The surface this binder covers on RelE2, a toxin from Burkholderiaceae, combines a largely hydrophobic patch of helix with neighbouring strands that carry polar and charged side chains. The binder is an antibody Fv, with a heavy chain (HC) and a light chain (LC). Every structure here is predicted, and every verdict on binding is computed from those models rather than measured.

The target sequence is: MTVTVEWTATALLNLADILDYVREQSPQGADTLAVEIQAKTGRIAADPKLFRVGRVRGTREAVVTENYLLVYRIVGDVAQILNVLHTRRQWPAHKGRR

The starting design is: VH: QVQLVQSGAEVKKPGASVKVSCKASGYNFRLHAMHWVRQAPGQGLEWMGRIQPLMGGTKYAPRLQDRVTMTRDTSTSTVYMELSSLRSEDTAVYYCARGDLDDGTGYYSLAYWGQGTTVTVSS VL: DVVMTQSPLSLPVTLGQPASISCKSSQSLVNSGGNTSLNWFQQRPGQSPRRLIYKVSNRASGVPDRFSGSGSGTDFTLKISRVEAEDVGVYYCMQGTSTPPTFGQGTRLEIK

Predicted structure:
């Protein structure tokens, strides 16, 4: 079953910051990362349950690169991207439960 | 303050295409989806689709998806809607409308609207 | 597609009197997360639509408190407690819970 991918405000802010940071290092690297993220969101749209169950209850995680992953959840006919994280970053945030 | 300024009126023949622009200001362009809604003369409102400007992802109304294309230019904060293979039934006022920031619930609303662009399709 | 049905389609009202517009959806607008995207828009003559109400009952910024929204599930109502001359126009409900978003047919409010 296919779904529409939507981005939360948190995910968009994080993605914008990541792309801006990567672009400062390498404009080509930022373009490559954007392509890889679009490809991964296309896979999520085609098969939203393909990727692993996430660390936070009710979420899933899709690895984009060795350095970045997408955290998302499925709500009705929407796969909602909740965050874009560096793969070694602490998740969930400090106040969350394990 | 949020402003959405659309390109001017267009007159087209059947079979042609039209491309309407919507220039945004007063907010972070990359963070809000832009929707297009049209209104035929004397009729109600019909949602056409939306684009998320950061990554350019689109979703189109099923009735129009074969004929509509939405693009954006982040350097000018402008969204474009192109409708091809025009028919007389496509005569309408075309509005861009900015979506709310997603609060994590996956729903749509349309907080701010452009002034509208009249497209007339006649032989 | 979710069908949105408004009634009445024409609403003549005496200045200062209340007005009420009904909007019914062909299916529940409550999503699995418990949220309901039912919106009301006003379109004054010759103008673009303007959002009045979102999420059933929240007034948009700058909207007078004489406008209120209510309802749940499939049945929703927009009320104007005292109609003023500036309220003339067409009112639309819109569901934003399911893709594609869909609008009611509109209710034309006129001063009689």
């Amino acid at each position: 079953m296919t779904v529409t991918v939507e981005w939360t405000a948190t995910a968009l802010l994080n993605l914008a910051d990541i792309l801006d940071y990567v672009r400062e290092q390498s404009p080509q690297g930022a373009d490559t990362l954007a392509v890889e993220i679009q490809a991964k969101t296309g896979r999520i749209a085609a098969d939203p349950k393909l990727f692993r169950v996430g660390r936070v209850r009710g979420t899933r995680e899709a690895v984009v690169t060795e350095n970045y992953l997408l955290v998302y959840r499925i709500v009705g006919d929407v796969a909602q991207i909740l965050n874009v994280l560096h793969t070694r970053r602490q998740w969930p945030a400090h106040k969350g439960r394990r | 303050q949020v402003q959405l300024v659309q390109s001017g009126a267009e007159v087209k023949k059947p079979g042609a295409s039209v491309k309407v622009s919507c220039k945004a200001s007063g907010y972070n362009f990359r963070l809000h989806a832009m929707h297009w809604v049209r209104q035929a003369p004397g009729q109600g409102l019909e949602w056409m689709g939306r684009i998320q400007p950061l990554m350019g992802g689109t979703k189109y109304a099923p009735r129009l998806q074969d004929r509509v294309t939405m693009t954006r230019d982040t350097s000018t904060s402008t969204v474009y809607m192109e409708l091809s293979s025009l028919r007389s039934e496509d005569t309408a006022v075309y509005y861009c409308a900015r979506g709310d920031l997603d609060d994590g619930t996956g729903y749509y609303s349309l907080a701010y609207w452009g002034q509208g662009t009249t497209v007339t399709v006649s032989s | 597609d979710v069908v949105m049905t408004q009634s009445p389609l024409s609403l003549p009202v005496t200045l200062g009197q209340p007005a009420s517009i009904s909007c019914k959806s062909s299916q529940s607008l409550v999503n699995s997360g418990g949220n309901t995207s039912l919106n009301w828009f006003q379109q004054r003559p010759g103008q673009s639509p303007r959002r009045l109400i979102y999420k059933v009952s929240n007034r948009a910024s700058g909207v007078p408190d004489r406008f209120s929204g209510s309802g749940s599930g499939t049945d929703f109502t927009l009320k104007i407690s005292r109609v003023e001359a500036e309220d003339v126009g067409v009112y639309y409900c819109m569901q934003g819970t399911s893709t594609p978003p869909t609008f009611g047919q509109g209710t034309r409010l006129e001063i009689k």

Binder residues are marked HC or LC, and unmarked residues belong to the target. Numbering runs sequentially along each chain and follows no antibody scheme. Each mutant is made from the incumbent, the best design so far, and compared with it.

What happens with lysine in place of HC Leu31 and histidine in place of HC Arg50?

This mutant comes out far behind in the prediction. In the incumbent, HC Leu31 in CDR-H1 rests against the target's helical Leu12 and Leu13, while HC Arg50 in CDR-H2 forms a salt bridge with Glu6. The mutant cannot be placed reliably on the target. A charge beside the leucines could be responsible, as could a shorter, mostly neutral histidine facing the glutamate.

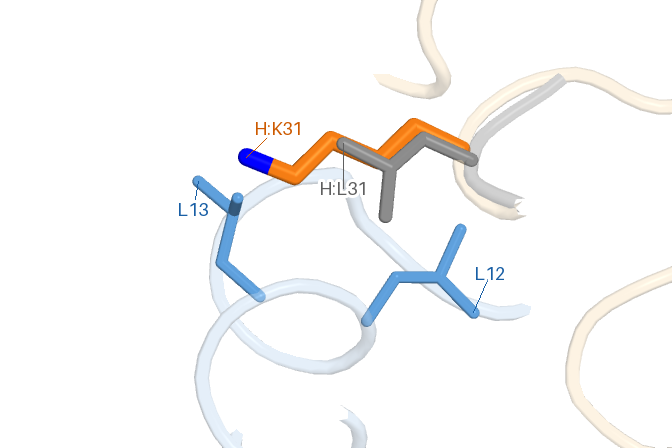
Lysine (orange) in place of HC Leu31 (gray), laid onto the incumbent's pose beside target Leu12 and Leu13 (blue). Throughout, dashed lines are the polar contacts of just the one model drawn; the description keeps to bonds found in a majority of the models.

How about threonine in place of HC Leu31, with glycine in place of HC Leu54?

The pair is expected to hurt badly. HC Leu54, in CDR-H2, lies against Leu12, Leu15 and Ala16, on the helix that HC Leu31 also covers. No dependable pose emerges for the mutant. Threonine is smaller and more polar than leucine, and glycine has no side chain, so lost hydrophobic packing is a reasonable guess.

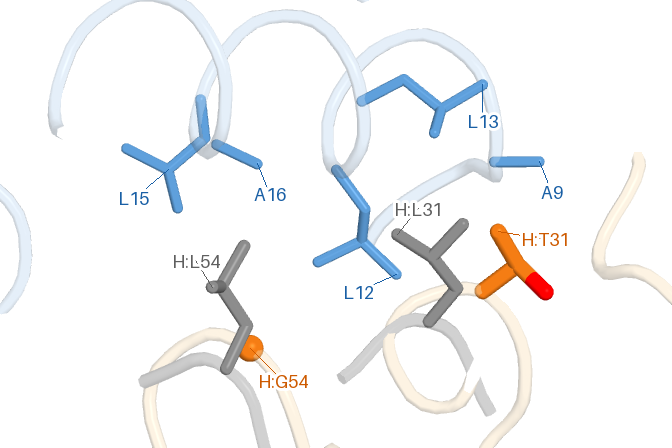
Threonine in place of HC Leu31 and glycine in place of HC Leu54, with target Leu12, Leu13, Leu15 and Ala16.

What comes of glutamine in place of HC Met55 and tyrosine in place of HC Gly106?

The prediction puts this mutant far behind. HC Met55 in CDR-H2 nestles among Leu15, Ala34, Ile37 and Gln38, with a backbone hydrogen bond to Gln38, whereas HC Gly106 in CDR-H3 only grazes Val78. The mutant's own contacts are uncertain. A polar amide may suit that greasy site poorly, or tyrosine may crowd the CDR-H3 loop.

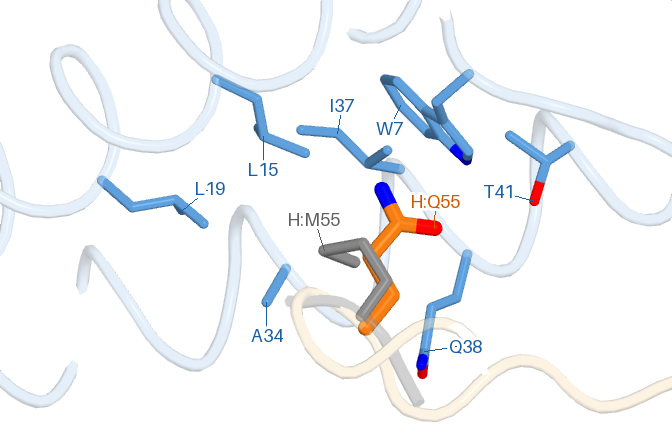
Glutamine in place of HC Met55, laid onto the incumbent's pose among target Leu15, Ala34, Ile37 and Gln38.

How does the design fare with isoleucine in place of HC Leu31 and phenylalanine in place of HC Leu54?

It falls far behind in the prediction. The incumbent's leucines cover the helix around Leu12, but the mutant has no convincing placement. Both replacements are hydrophobic, which suggests that shape matters too: isoleucine branches next to the backbone, and phenylalanine brings a bulky ring. Either could be at fault.

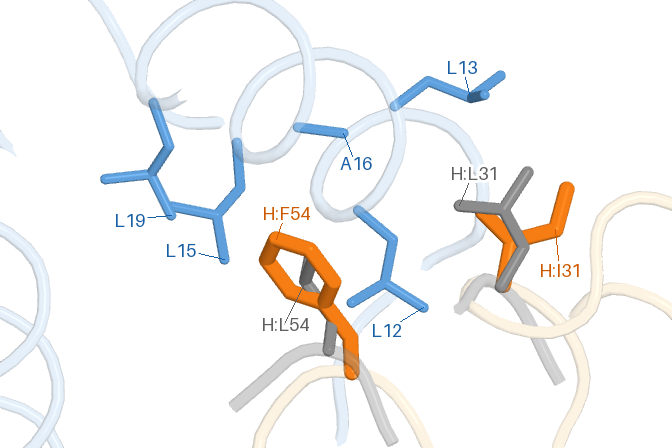
Isoleucine in place of HC Leu31 and phenylalanine in place of HC Leu54, with target Leu12, Leu13, Leu15 and Ala16.

And glycine in place of HC Arg30, alongside arginine in place of HC Leu54?

Together they are expected to hurt severely. HC Arg30 in CDR-H1 makes a salt bridge to the helical Asp20, which glycine cannot do, and the new arginine puts a charge where leucine meets nonpolar side chains. Both are plausible causes, and there is no trustworthy model of the complex to check.

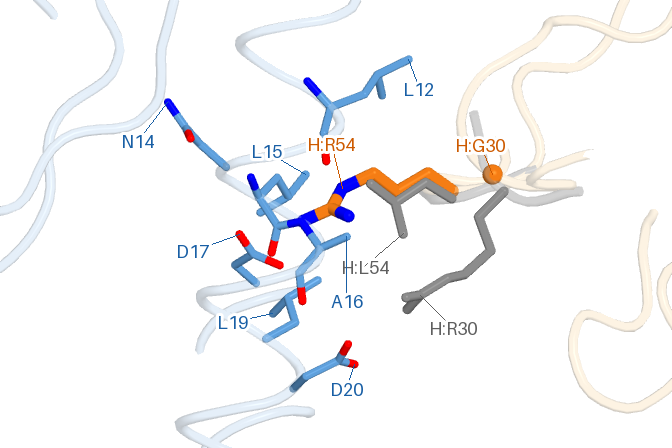
Glycine in place of HC Arg30 and arginine in place of HC Leu54, laid onto the incumbent's pose near target Leu12, Leu15, Ala16 and Asp20.

What does histidine in place of HC Tyr108 do?

It comes out ahead in the prediction, and this mutant becomes the incumbent. The tyrosine, in CDR-H3, leans on Glu6 and hydrogen-bonds to it, while the smaller histidine only brushes that strand residue. The contacts do not explain the gain, but they show that a modelled hydrogen bond can be dispensable.

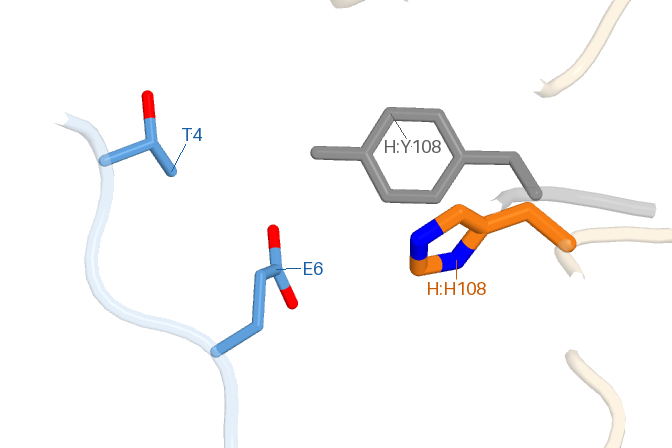
Histidine in place of HC Tyr108, near target Thr4 and Glu6.

What about threonine in place of HC Leu54?

This single change is expected to hurt greatly. The leucine's fit against Leu12, Leu15 and Ala16 gives way to a complex too uncertain to interpret. Threonine is probably too short and polar to cover that stretch of helix, and here no second change can share the blame.

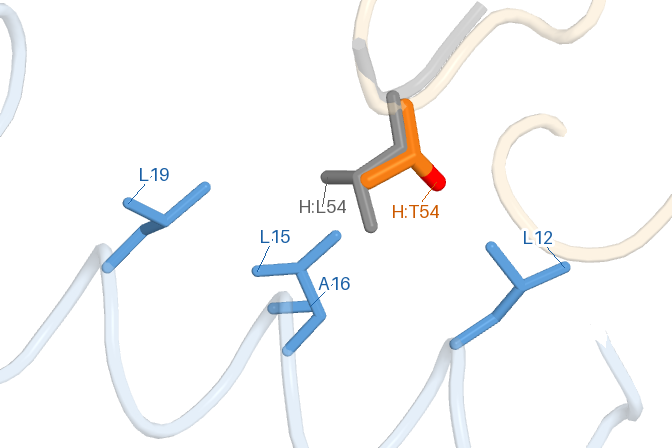
Threonine in place of HC Leu54, with target Leu12, Leu15, Ala16 and Leu19.

How does glutamate in place of HC Leu31 turn out?

The mutant lands far behind the incumbent in the prediction. Leucine offers Leu12 and Leu13 a nonpolar partner, whereas glutamate would have to shed water there with no opposite charge to compensate. That cost may be why no reliable pose appears.

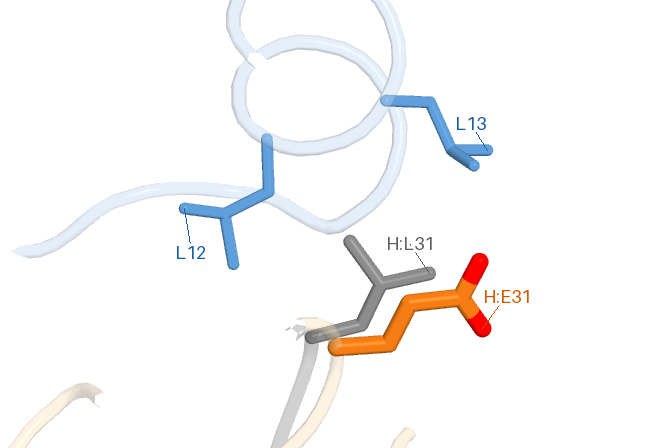
Glutamate in place of HC Leu31, laid onto the incumbent's pose beside target Leu12 and Leu13.

What follows from tyrosine in place of HC Asp102?

It is expected to hurt a great deal. In the incumbent, this CDR-H3 aspartate hydrogen-bonds to Gln80, and its backbone bonds to the backbone of Ala9. Tyrosine keeps the Ala9 bond and settles against Trp7, but gives up Gln80. Elsewhere, HC Gly104 loses its backbone hydrogen bond to Arg73, and HC Leu54 reaches Leu19. The added packing apparently cannot make up for the polar links to the strands.

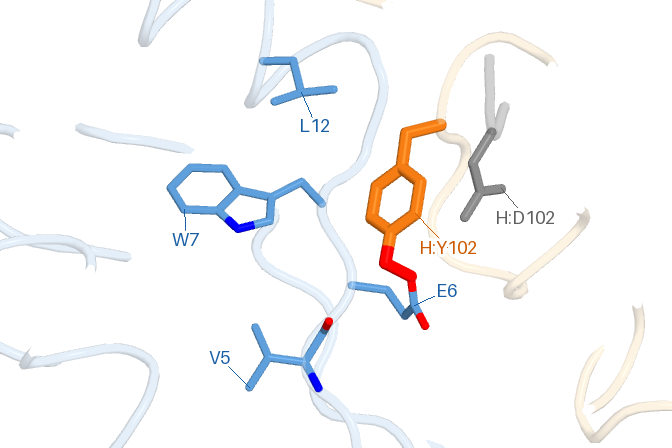
Tyrosine in place of HC Asp102, with the earlier binder laid onto the new pose near target Val5, Glu6, Trp7 and Leu12.

Where do tryptophan in place of HC Leu54 and isoleucine in place of HC Met55 leave the design?

They leave it far behind in the prediction. The original neighbours span the helical patch from Leu12 across to Ile37 and Gln38, and the mutant cannot be positioned with any assurance. Tryptophan may be too large, or isoleucine may branch too early to reach where methionine does.

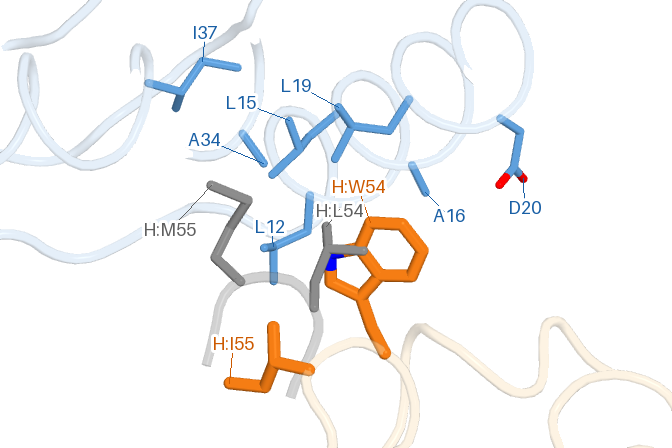
Tryptophan in place of HC Leu54 and isoleucine in place of HC Met55, with target Leu12, Leu15, Ala34 and Ile37.

What is the effect of threonine in place of HC Gly106 and leucine in place of LC Val30?

This mutant comes out behind in the prediction. HC Gly106 skims Gln80 in the incumbent, while threonine has no lasting contact, nor does either side chain at LC position 30 in CDR-L1. Yet the binder shifts. HC Leu54 gains Leu19, but HC Arg50 loses its salt bridge to Glu6, HC Gln52 leaves Leu12, and HC Asp102 loses its backbone bond to Ala9. Peripheral changes seem able to disturb central contacts, perhaps by reshaping a loop.

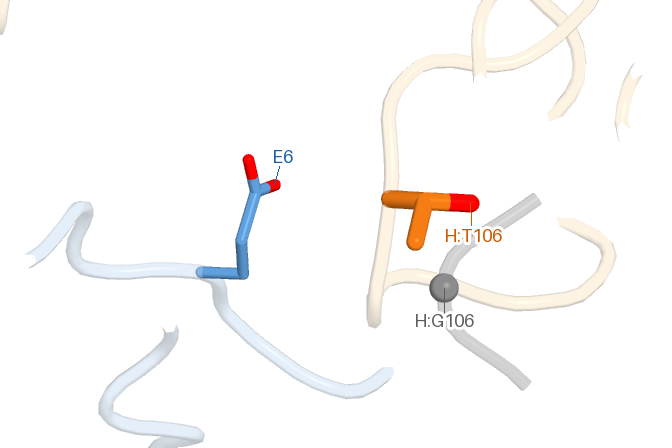
Threonine in place of HC Gly106, with the earlier binder laid onto the new pose and target Glu6 shown.

How does methionine in place of HC Arg30 compare?

It trails far behind in the prediction. Methionine is long and flexible like arginine, but has no charge to pair with Asp20. Although the mutant yields no dependable structure, the result suggests that this salt bridge matters, in line with the earlier mutant carrying glycine here.

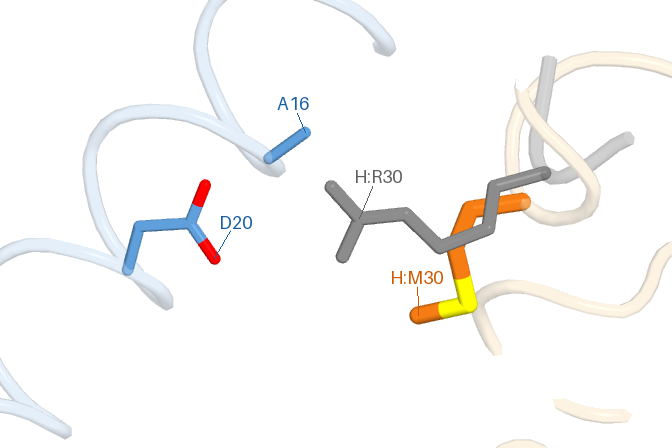
Methionine in place of HC Arg30, near target Ala16 and Asp20.

What happens with tryptophan in place of HC Gln52 and tyrosine in place of HC Asp102?

The combination is expected to hurt heavily. In the incumbent, HC Gln52 in CDR-H2 sits against Leu12, and HC Asp102 bonds to Ala9 and Gln80. Where the mutant sits is unclear. The tyrosine is already very costly alone, so all that can be said of tryptophan is that it does not rescue it.

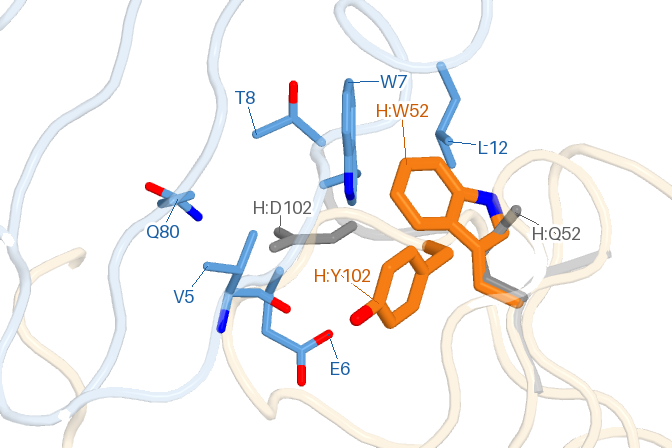
Tryptophan in place of HC Gln52 and tyrosine in place of HC Asp102, laid onto the incumbent's pose near target Trp7, Leu12 and Gln80.

How about asparagine in place of HC Ala33, with alanine in place of LC Ser32?

The pair is expected to help, and both changes pass into the incumbent. HC Ala33 in CDR-H1 has no consistent partner on the target, whereas asparagine's amide hydrogen-bonds to Glu6. In CDR-L1, serine and alanine alike make only glancing contact with Val75. The new bond is a plausible explanation, but neither change is tested alone.

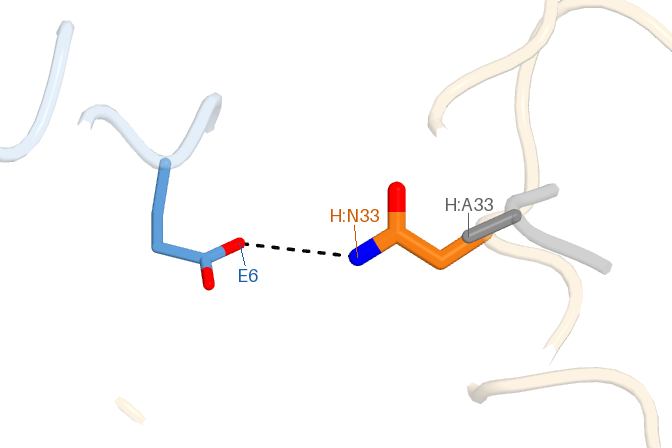
Asparagine in place of HC Ala33, beside target Glu6.

What comes of leucine in place of HC Met55 and serine in place of LC Pro100?

This mutant moves ahead in the prediction and takes over as incumbent. Leucine keeps methionine's packing against Trp7, Leu15, Ala34, Ile37 and Gln38, along with the backbone hydrogen bond to Gln38. Neither proline nor serine holds a contact from CDR-L3, but the adjacent LC Thr99 now meets Thr4 and Glu6. HC Leu54 also gains Leu19, while HC Asn33 loses its bond to Glu6. Leucine may fit more snugly, or removing proline may let the LC loop settle closer, and the credit cannot be divided.

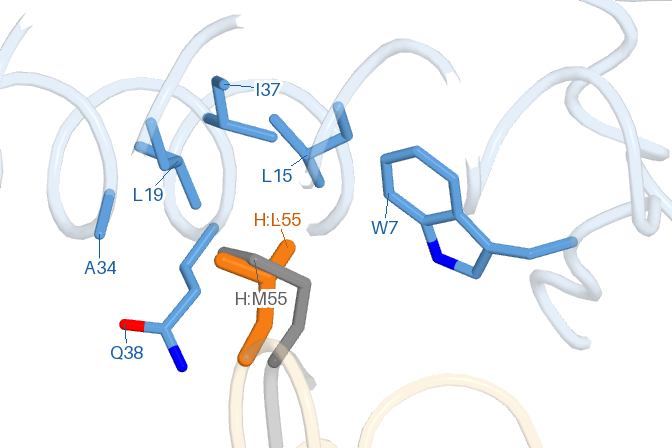
Leucine in place of HC Met55, among target Trp7, Leu15, Leu19, Ala34, Ile37 and Gln38.

That mutant is the best overall, far ahead of the start in the prediction and with a confidently modelled interface. It carries HC Asn33, HC Leu55, HC His108, LC Ala32 and LC Ser100.

Its sequence is: VH: QVQLVQSGAEVKKPGASVKVSCKASGYNFRLHNMHWVRQAPGQGLEWMGRIQPLLGGTKYAPRLQDRVTMTRDTSTSTVYMELSSLRSEDTAVYYCARGDLDDGTGYHSLAYWGQGTTVTVSS VL: DVVMTQSPLSLPVTLGQPASISCKSSQSLVNAGGNTSLNWFQQRPGQSPRRLIYKVSNRASGVPDRFSGSGSGTDFTLKISRVEAEDVGVYYCMQGTSTSPTFGQGTRLEIK

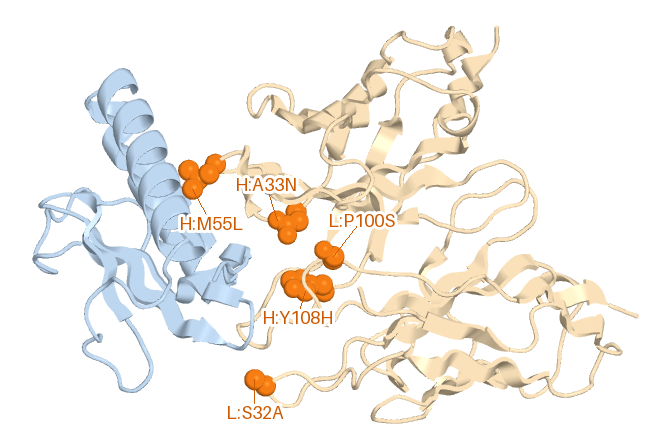
The whole final complex, with the target pale blue, the binder pale orange and the side chains that differ from the start as orange spheres.

So what does this target want from a binder?

On the helical patch, the predictions favor leucine at HC positions 31, 54 and 55, with methionine also workable at HC position 55. Around that core they favor charged and polar partners: HC Arg30 for Asp20, HC Asp102 for Gln80 and the Ala9 backbone, and the backbone of HC Gly104 for Arg73 and Gln80. The best design also keeps HC Arg50 paired with Glu6 and HC Gln52 against Leu12, though neither is changed alone. At HC position 108, histidine is preferred to tyrosine despite making less contact.

The clearest things to avoid are an acid at HC position 31, a small polar side chain at HC position 54, loss of the positive charge at HC position 30, and tyrosine at HC position 102. Aromatics at HC position 54 and replacements for HC Gly106 also look unfavorable, though only in paired changes. Overall, the predictions favor moderately sized, closely fitting hydrophobic side chains on the helices, with the surrounding salt bridges and backbone hydrogen bonds intact.